# Substitutions in a minibinder against a T9SS type A sorting domain-containing protein

The target is a T9SS type A sorting domain-containing protein from Carboxylicivirga, possibly just one domain of it.

Target sequence: MVTLTGVSTLATNLSNEDLYKSLKVYPNPVINEMTIDITNDMAKQIRVFNSTGRIVKAFVQSNELNSIPMGDLPQGIYFLQIKLESSDTTLTRKIVKR

Starting binder: PSRLERLLERARRLARENPHFAEQIENVMDMIELKLRYMAAGGDEDSDEDEERVASIARTPLDEIEKAIAQS

A model of the two together, with the target as the first chain:
Amino acid sequence: MVTLTGVSTLATNLSNEDLYKSLKVYPNPVINEMTIDITNDMAKQIRVFNSTGRIVKAFVQSNELNSIPMGDLPQGIYFLQIKLESSDTTLTRKIVKR
Amino acid sequence: PSRLERLLERARRLARENPHFAEQIENVMDMIELKLRYMAAGGDEDSDEDEERVASIARTPLDEIEKAIAQS
């Protein structure tokens, strides 16, 4: 079967390592805008936290969000947290804002 | 130990025992360590609410990773 529709044979072999590699965020360090690139899934929730855990950016259920404006934020360390729609998995990335 | 210190120790143990998840756990450890350093420096954010906020943010991915390990 070359189609993957209803494929149960891959369910036991979908490792969390593959899910964690599905998210690419660039550039990092970022100056103005960071790109969110997710393979084979979509973001259900996107949150950017400053170093004290306060939310500075938040987006929900956006099929068209491919970038996050960062230019209005002070230089520093931020944390990106994304909840994936299909896998319901939470991915975290450290972001350096220049 | 504080709740963040306990979470950090948990994250360190998980990373040592599970190298395949180490990169993802390191991102969570960085978050916890940065908050602990800020609190140790006497920052205005050492309220119980702020500590719990960071702990909750860190706990979610650690719980998910631990569950994935148990299901492997």
């Amino acid at each position: 079967m070359v189609t993957l529709t209803g494929v149960s044979t891959l369910a036991t072999n979908l490792s969390n390592e593959d899910l964690y590699k599905s998210l690419k965020v660039y550039p990092n360090p970022v100056i103005n805008e960071m790109t969110i690139d997710i393979t084979n899934d979509m973001a259900k929730q996107i949150r950017v936290f400053n170093s004290t855990g306060r939310i500075v950016k938040a987006f929900v259920q956006s099929n068209e969000l491919n970038s996050i404006p960062m230019g209005d934020l002070p230089q520093g360390i931020y944390f990106l947290q994304i909840k994936l729609e299909s896998s319901d998995t939470t991915l975290t990335r450290k972001i350096v804002k220049r | 130990p504080s709740r963040l210190e306990r979470l950090l120790e948990r994250a360190r143990r998980l990373a040592r025992e599970n190298p395949h998840f180490a990169e993802q756990i390191e991102n969570v450890m960085d978050m916890i360590e940065l908050k602990l350093r800020y609190m140790a420096a006497g920052g205005d954010e050492d309220s119980d609410e702020d500590e719990e906020r960071v702990a909750s943010i860190a706990r979610t991915p650690l719980d998910e990773i631990e569950k994935a390990i148990a299901q492997s």

Every structure and effect on binding described here is a computed prediction, presumably a reasonable guess, but never a measurement.

## Mutant 1: L34N + Y38F

L34N + Y38F is computed to be neutral, so the starting design remains the current lead. The binder's Leu34, on helix 2, rests against the target's Ser51, Ile77 and Phe79, whereas the polar Asn34 keeps only Phe79. Phe38 reaches target Thr52, which Tyr38 did not, so loss and gain may cancel.

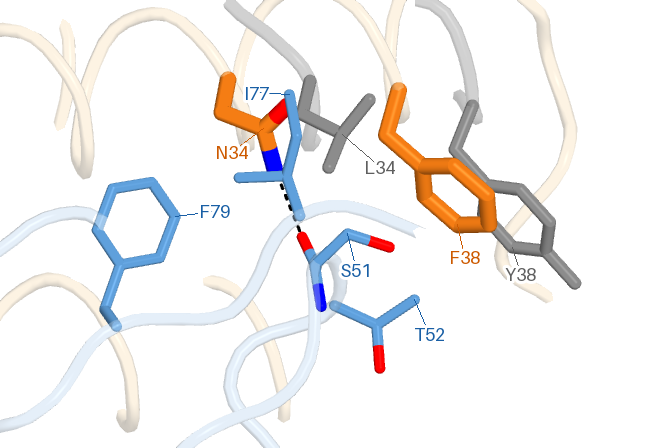
L34N + Y38F near target Ser51, Thr52, Ile77 and Phe79, with old side chains gray, new ones orange and target residues blue. Dashes in these pictures mark polar contacts in a single prediction; a bond that most other predictions lack is treated as absent in the text.

## Mutant 2: H20I

H20I is computed to be favorable and becomes the current lead. On helix 2, His20 only grazes the target's Glu17, and Ile20 only grazes its Asn16. Such faint contacts do not explain the gain.

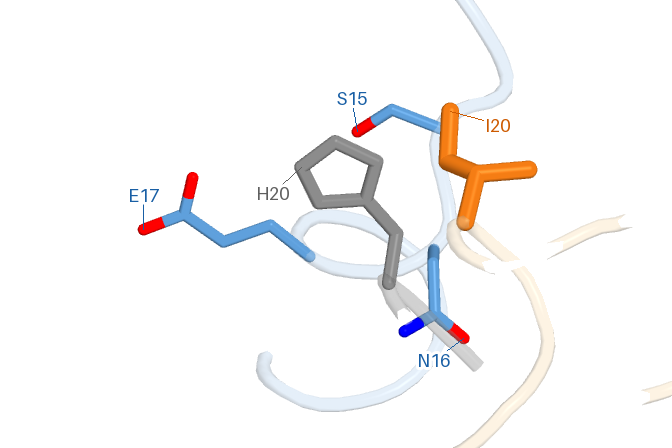
H20I beside target Ser15, Asn16 and Glu17.

## Mutant 3: P19N + I57W

The pair P19N + I57W is computed to be unfavorable. Binder position 19 stays clear of the target. On helix 3, Ile57 lies against target Phe49 and Gly53, and its backbone hydrogen-bonds to Gln81. Trp57 keeps these and adds Arg47, Ile55 and a bond to the Gly53 backbone, but the binder's Asn27 loses its bond to the target's Lys94 backbone. A larger local footprint need not improve the whole interface.

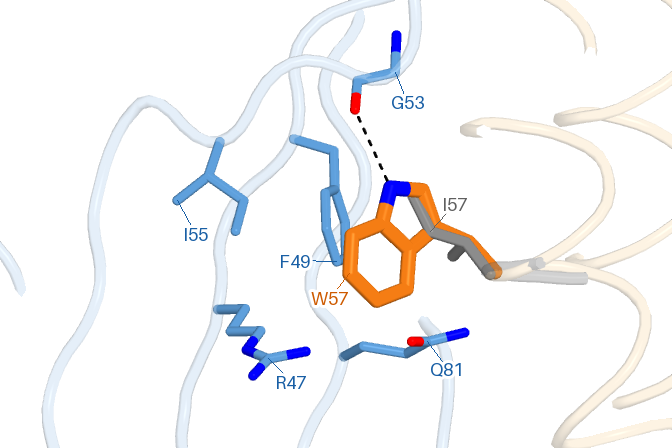
I57W with target Arg47, Phe49, Gly53, Ile55 and Gln81.

## Mutant 4: D50E + E64L

D50E + E64L, both on helix 3, is computed to be strongly unfavorable. Asp50 forms a salt bridge with target Arg54, while the longer Glu50 merely brushes Thr52. Glu64 hydrogen-bonds to both the backbone and side chain of target Thr90, which the nonpolar Leu64 can only lean against. The binder's Asn27 also loses its Lys94 bond. Any of these losses could contribute.

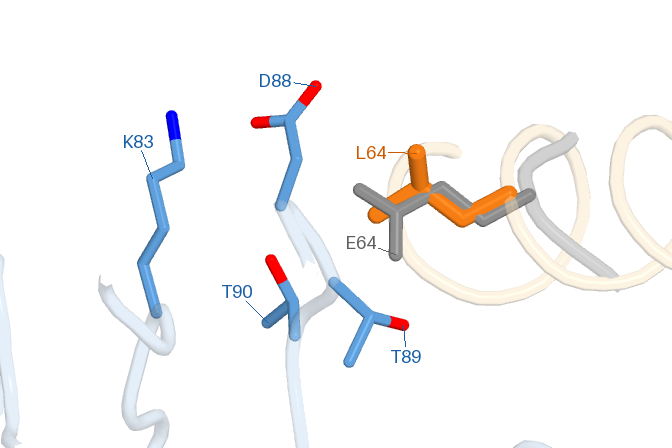
E64L near target Lys83, Asp88, Thr89 and Thr90.

## Mutant 5: Q24S + R53F

For Q24S + R53F, the effect is computed to be strongly unfavorable. In the current lead, Gln24 on helix 2 skims target Leu91, and Arg53 on helix 3 lies along target Gly53 and Arg54 despite the like charge. The mutant cannot be placed reliably on the target, so neither substitution can be singled out.

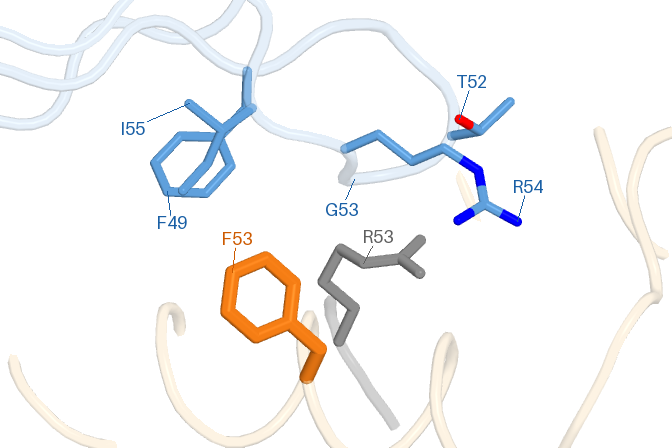
R53F by target Phe49, Gly53 and Arg54.

## Mutant 6: N27D + L34R

N27D + L34R is also computed to be strongly unfavorable. Asn27, on helix 2, contacts target Thr92 and Arg93 and bonds to the Lys94 backbone; Asp27 retains only Lys94. Arg34 keeps Ile77 but leaves Ser51 and Phe79, and a charge probably suits that hydrophobic patch poorly. The binder's Glu64 also loosens its hold on target Thr90.

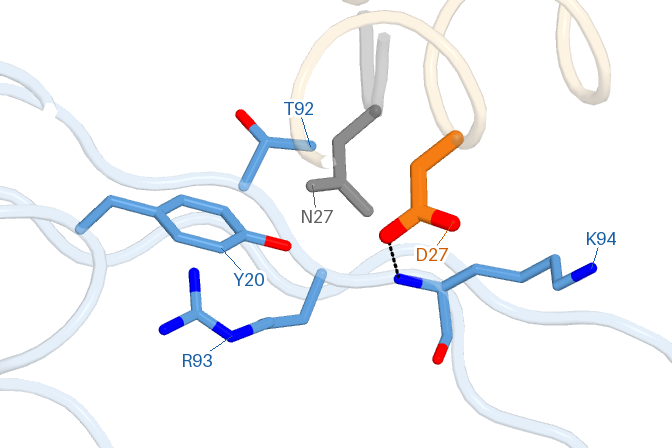
N27D with target Tyr20, Thr92, Arg93 and Lys94.

## Mutant 7: I20M + I57T

Together, I20M + I57T is computed to be unfavorable. Met20 is as peripheral as Ile20, just reaching target Glu17. Thr57 preserves the contact with target Phe49 and the bond to Gln81 but loses Gly53. A smaller, more polar side chain may cover this surface less well, though its effect is not isolated.

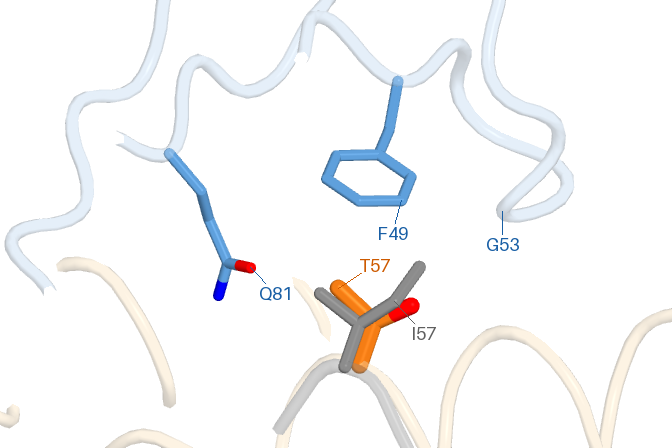
I57T beside target Phe49, Gly53 and Gln81.

## Mutant 8: Y38M + I57F

Y38M + I57F is computed to be neutral, leaving the H20I design as the current lead. Met38 lightly touches target Ser51 and Thr52. Phe57 trades target Gly53 for Phe79, Gln81 and Thr92 while staying on Phe49. The binder's Asp30 gains Phe79 as Leu34 loses it, so the packing seems rearranged without net benefit.

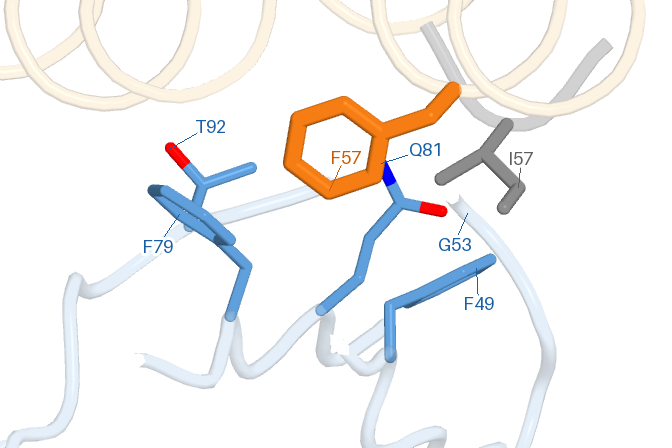
I57F among target Phe49, Gly53, Phe79, Gln81 and Thr92.

## Mutant 9: Q24K + I57T

The combination Q24K + I57T is computed to be strongly unfavorable. No dependable binding arrangement emerges, so the new contacts cannot be read. Because Thr57 still allowed a defined complex in mutant 7, suspicion falls on Lys24, which puts a charge where Gln24 approached target Leu91.

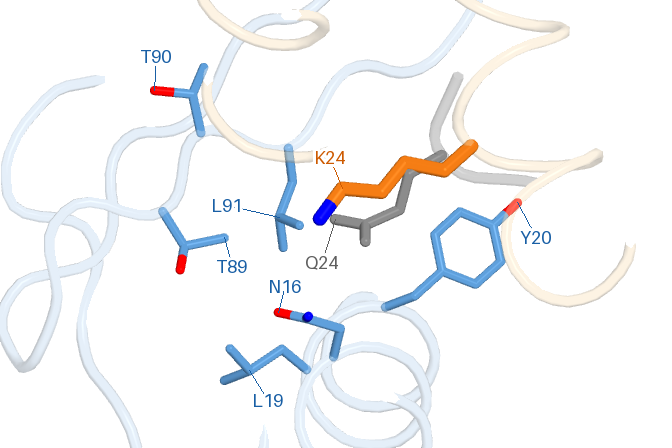
Q24K near target Asn16, Tyr20 and Leu91.

## Mutant 10: N27Q + R53Y

N27Q + R53Y is computed to be strongly unfavorable, and the binder's position again becomes uncertain. The substitutions lengthen the side chain that bonded to target Lys94 and place a ring where Arg53 met the target's Gly53–Arg54 loop. Both aromatics tried at position 53 accompany this uncertainty, but each has a partner substitution.

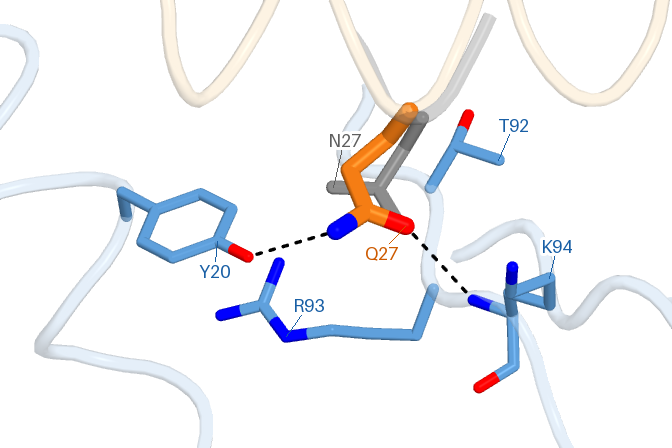
N27Q with target Tyr20, Thr92, Arg93 and Lys94.

## Mutant 11: E64Q

On its own, E64Q is computed to be unfavorable. Gln64 keeps the hydrogen bond to the target's Thr90 backbone but drops the one to its hydroxyl. The binder's Asn27 leaves target Thr92, Arg93 and Lys94, and new bonds to Asn16 and Tyr20 apparently fail to compensate. Removing one charge seems to shift the wider interface.

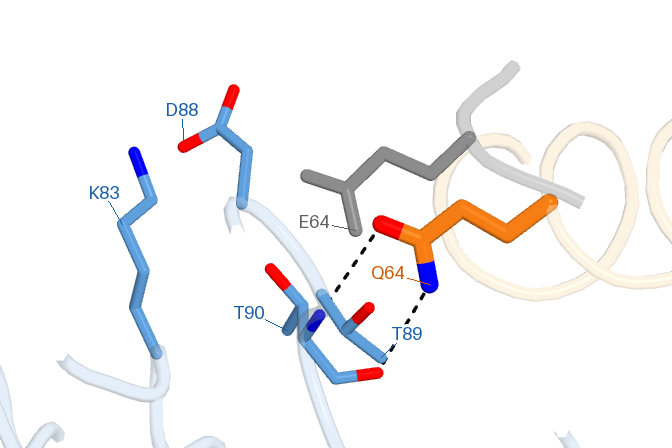
E64Q near target Lys83, Asp88, Thr89 and Thr90.

## Mutant 12: E64G

E64G is likewise computed to be unfavorable. Without a side chain, Gly64 loses target Thr90 entirely and only skirts Asn16; glycine also tends to weaken helices. The binder's Gln24 and Asn27 bond to target Asn16, Glu17 and Tyr20, while Asn27 again gives up Arg93 and Lys94.

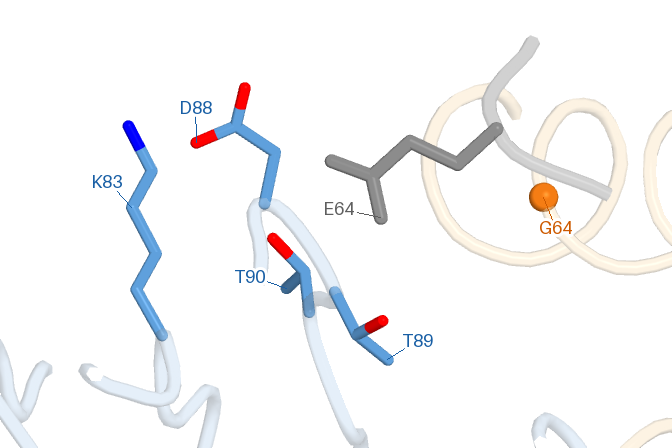
E64G beside target Lys83, Asp88, Thr89 and Thr90.

## Mutant 13: Q24M + E64M

With Q24M + E64M, the change is computed to be strongly unfavorable. The complex is too uncertain for its contacts to be read. Methionine cannot reproduce Glu64's hydrogen bonds to target Thr90, although replacing Gln24 may matter too.

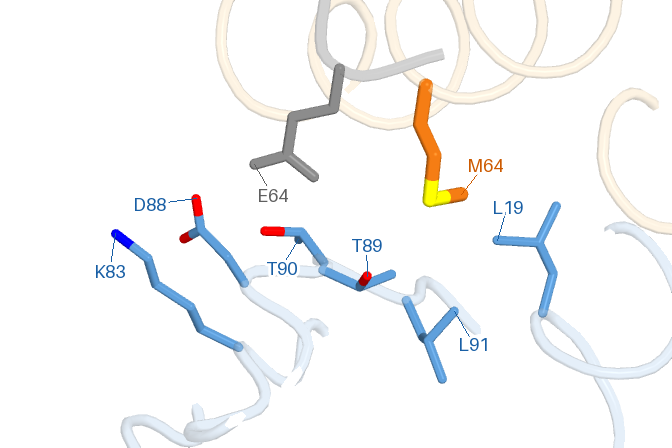
E64M with target Lys83, Thr89, Thr90 and Leu91.

## Mutant 14: N27H + L34Y

N27H + L34Y is computed to be favorable and is carried forward with H20I as the current lead. His27 keeps only target Arg93. Tyr34 leaves Ser51 but spans Ile77, Phe79 and Lys94, where a ring plausibly suits both the hydrophobic patch and the lysine's aliphatic stem.

Elsewhere, the binder's Lys35 bonds to the target's Ser51 backbone, Asp50 meets Thr52, and Val54 reaches Phe79. The gain belongs to the pair and may reflect this reseating.

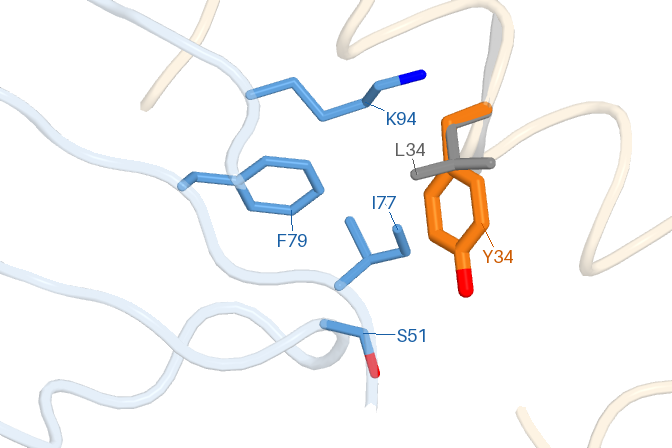
L34Y with target Ser51, Ile77, Phe79 and Lys94, the old binder laid onto the new pose.

## Mutant 15: E45Y

E45Y is computed to be neutral and is not kept. Neither Glu45 nor Tyr45, in a binder loop, makes lasting contact with the target, which fits the lack of effect. The binder's Arg37 nears the like-charged target Lys94 and Phe21 leaves Asn16, with no evident cost.

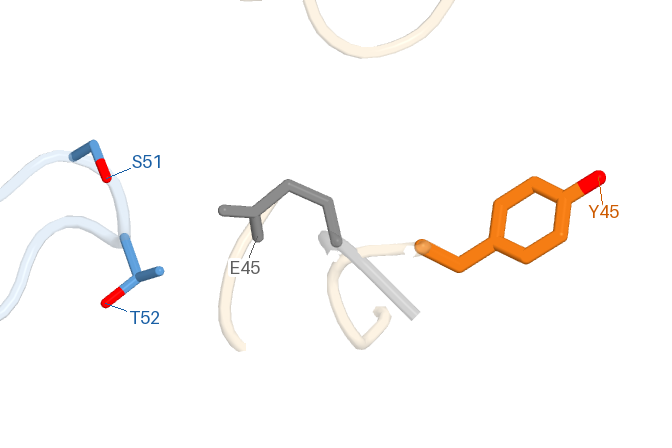
E45Y with target Ser51 and Thr52.

## Mutant 16: E64Q

Applied to the current lead, E64Q is computed to be unfavorable. This time Gln64 keeps both bonds to target Thr90 and adds one to the Asp88 backbone, while the binder's Lys35 and Val54 lose Ser51 and Thr52, respectively. Glutamine falls short in both backgrounds, suggesting that the carboxylate itself matters, perhaps as a stronger hydrogen-bond acceptor.

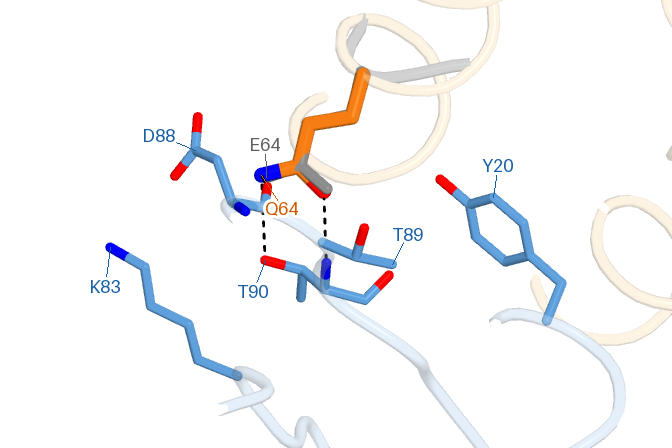
E64Q near target Lys83, Asp88, Thr89 and Thr90.

## Mutant 17: I20Q + D50S

I20Q + D50S is computed to be favorable and becomes the current lead. Gln20 gives up Ile20's contact with target Glu17. Ser50 sits against target Thr52 as Asp50 did, the earlier salt bridge to Arg54 being already absent. A small neutral residue may suit this spot, but the contacts do not account for the gain or divide it between the substitutions.

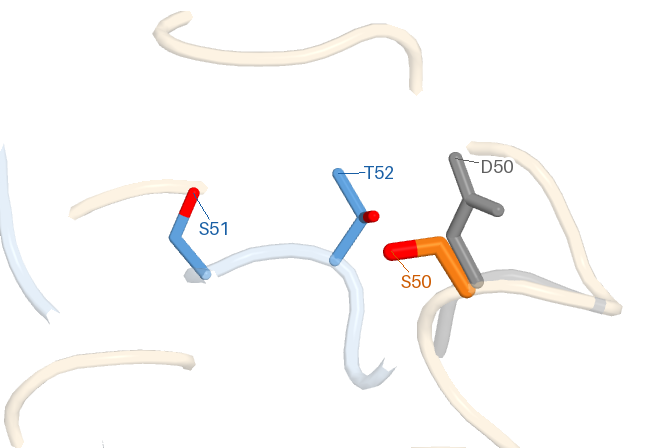
D50S beside target Ser51 and Thr52.

## What this target wants from a binder

The best design carries H20Q + N27H + L34Y + D50S. Relative to the start, it is computed to be strongly favorable, with a confidently predicted interface.

Final binder: PSRLERLLERARRLARENPQFAEQIEHVMDMIEYKLRYMAAGGDEDSDESEERVASIARTPLDEIEKAIAQS

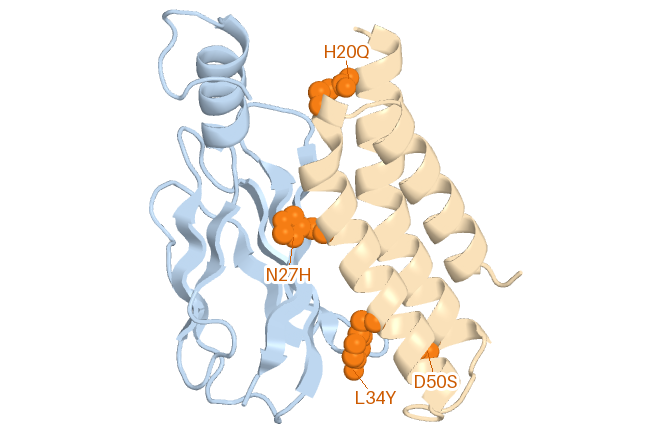
The final complex, with the target pale blue, the binder pale orange and side chains that differ from the start as orange spheres.

The predictions favor hydrophobic cover from helices 2 and 3 over the target's strand residues Phe49, Ile77 and Phe79. The binder's Met31, Tyr34, Val54 and Ile57 supply it. Tyrosine at 34 is favored together with His27, which rests against target Arg93. At 57, phenylalanine is tolerated, while mutants with tryptophan or threonine fare worse.

Polar contacts frame this core. The best-supported preference is glutamate at binder position 64, hydrogen-bonded to target Thr90, since every replacement is predicted to weaken binding. The binder's Asp30 forms a salt bridge with Lys94, and Lys35 and Arg53 bond to the backbone of the target's Ser51–Thr52 loop, beside which Ser50 fits. Binder positions 38 and 45 appear tolerant, and position 20 shows no simple chemical preference.

Besides keeping Glu64, the predictions favor leaving Gln24 alone and avoiding aromatics at 53 and the Asp27–Arg34 combination, though these last warnings rest only on paired substitutions.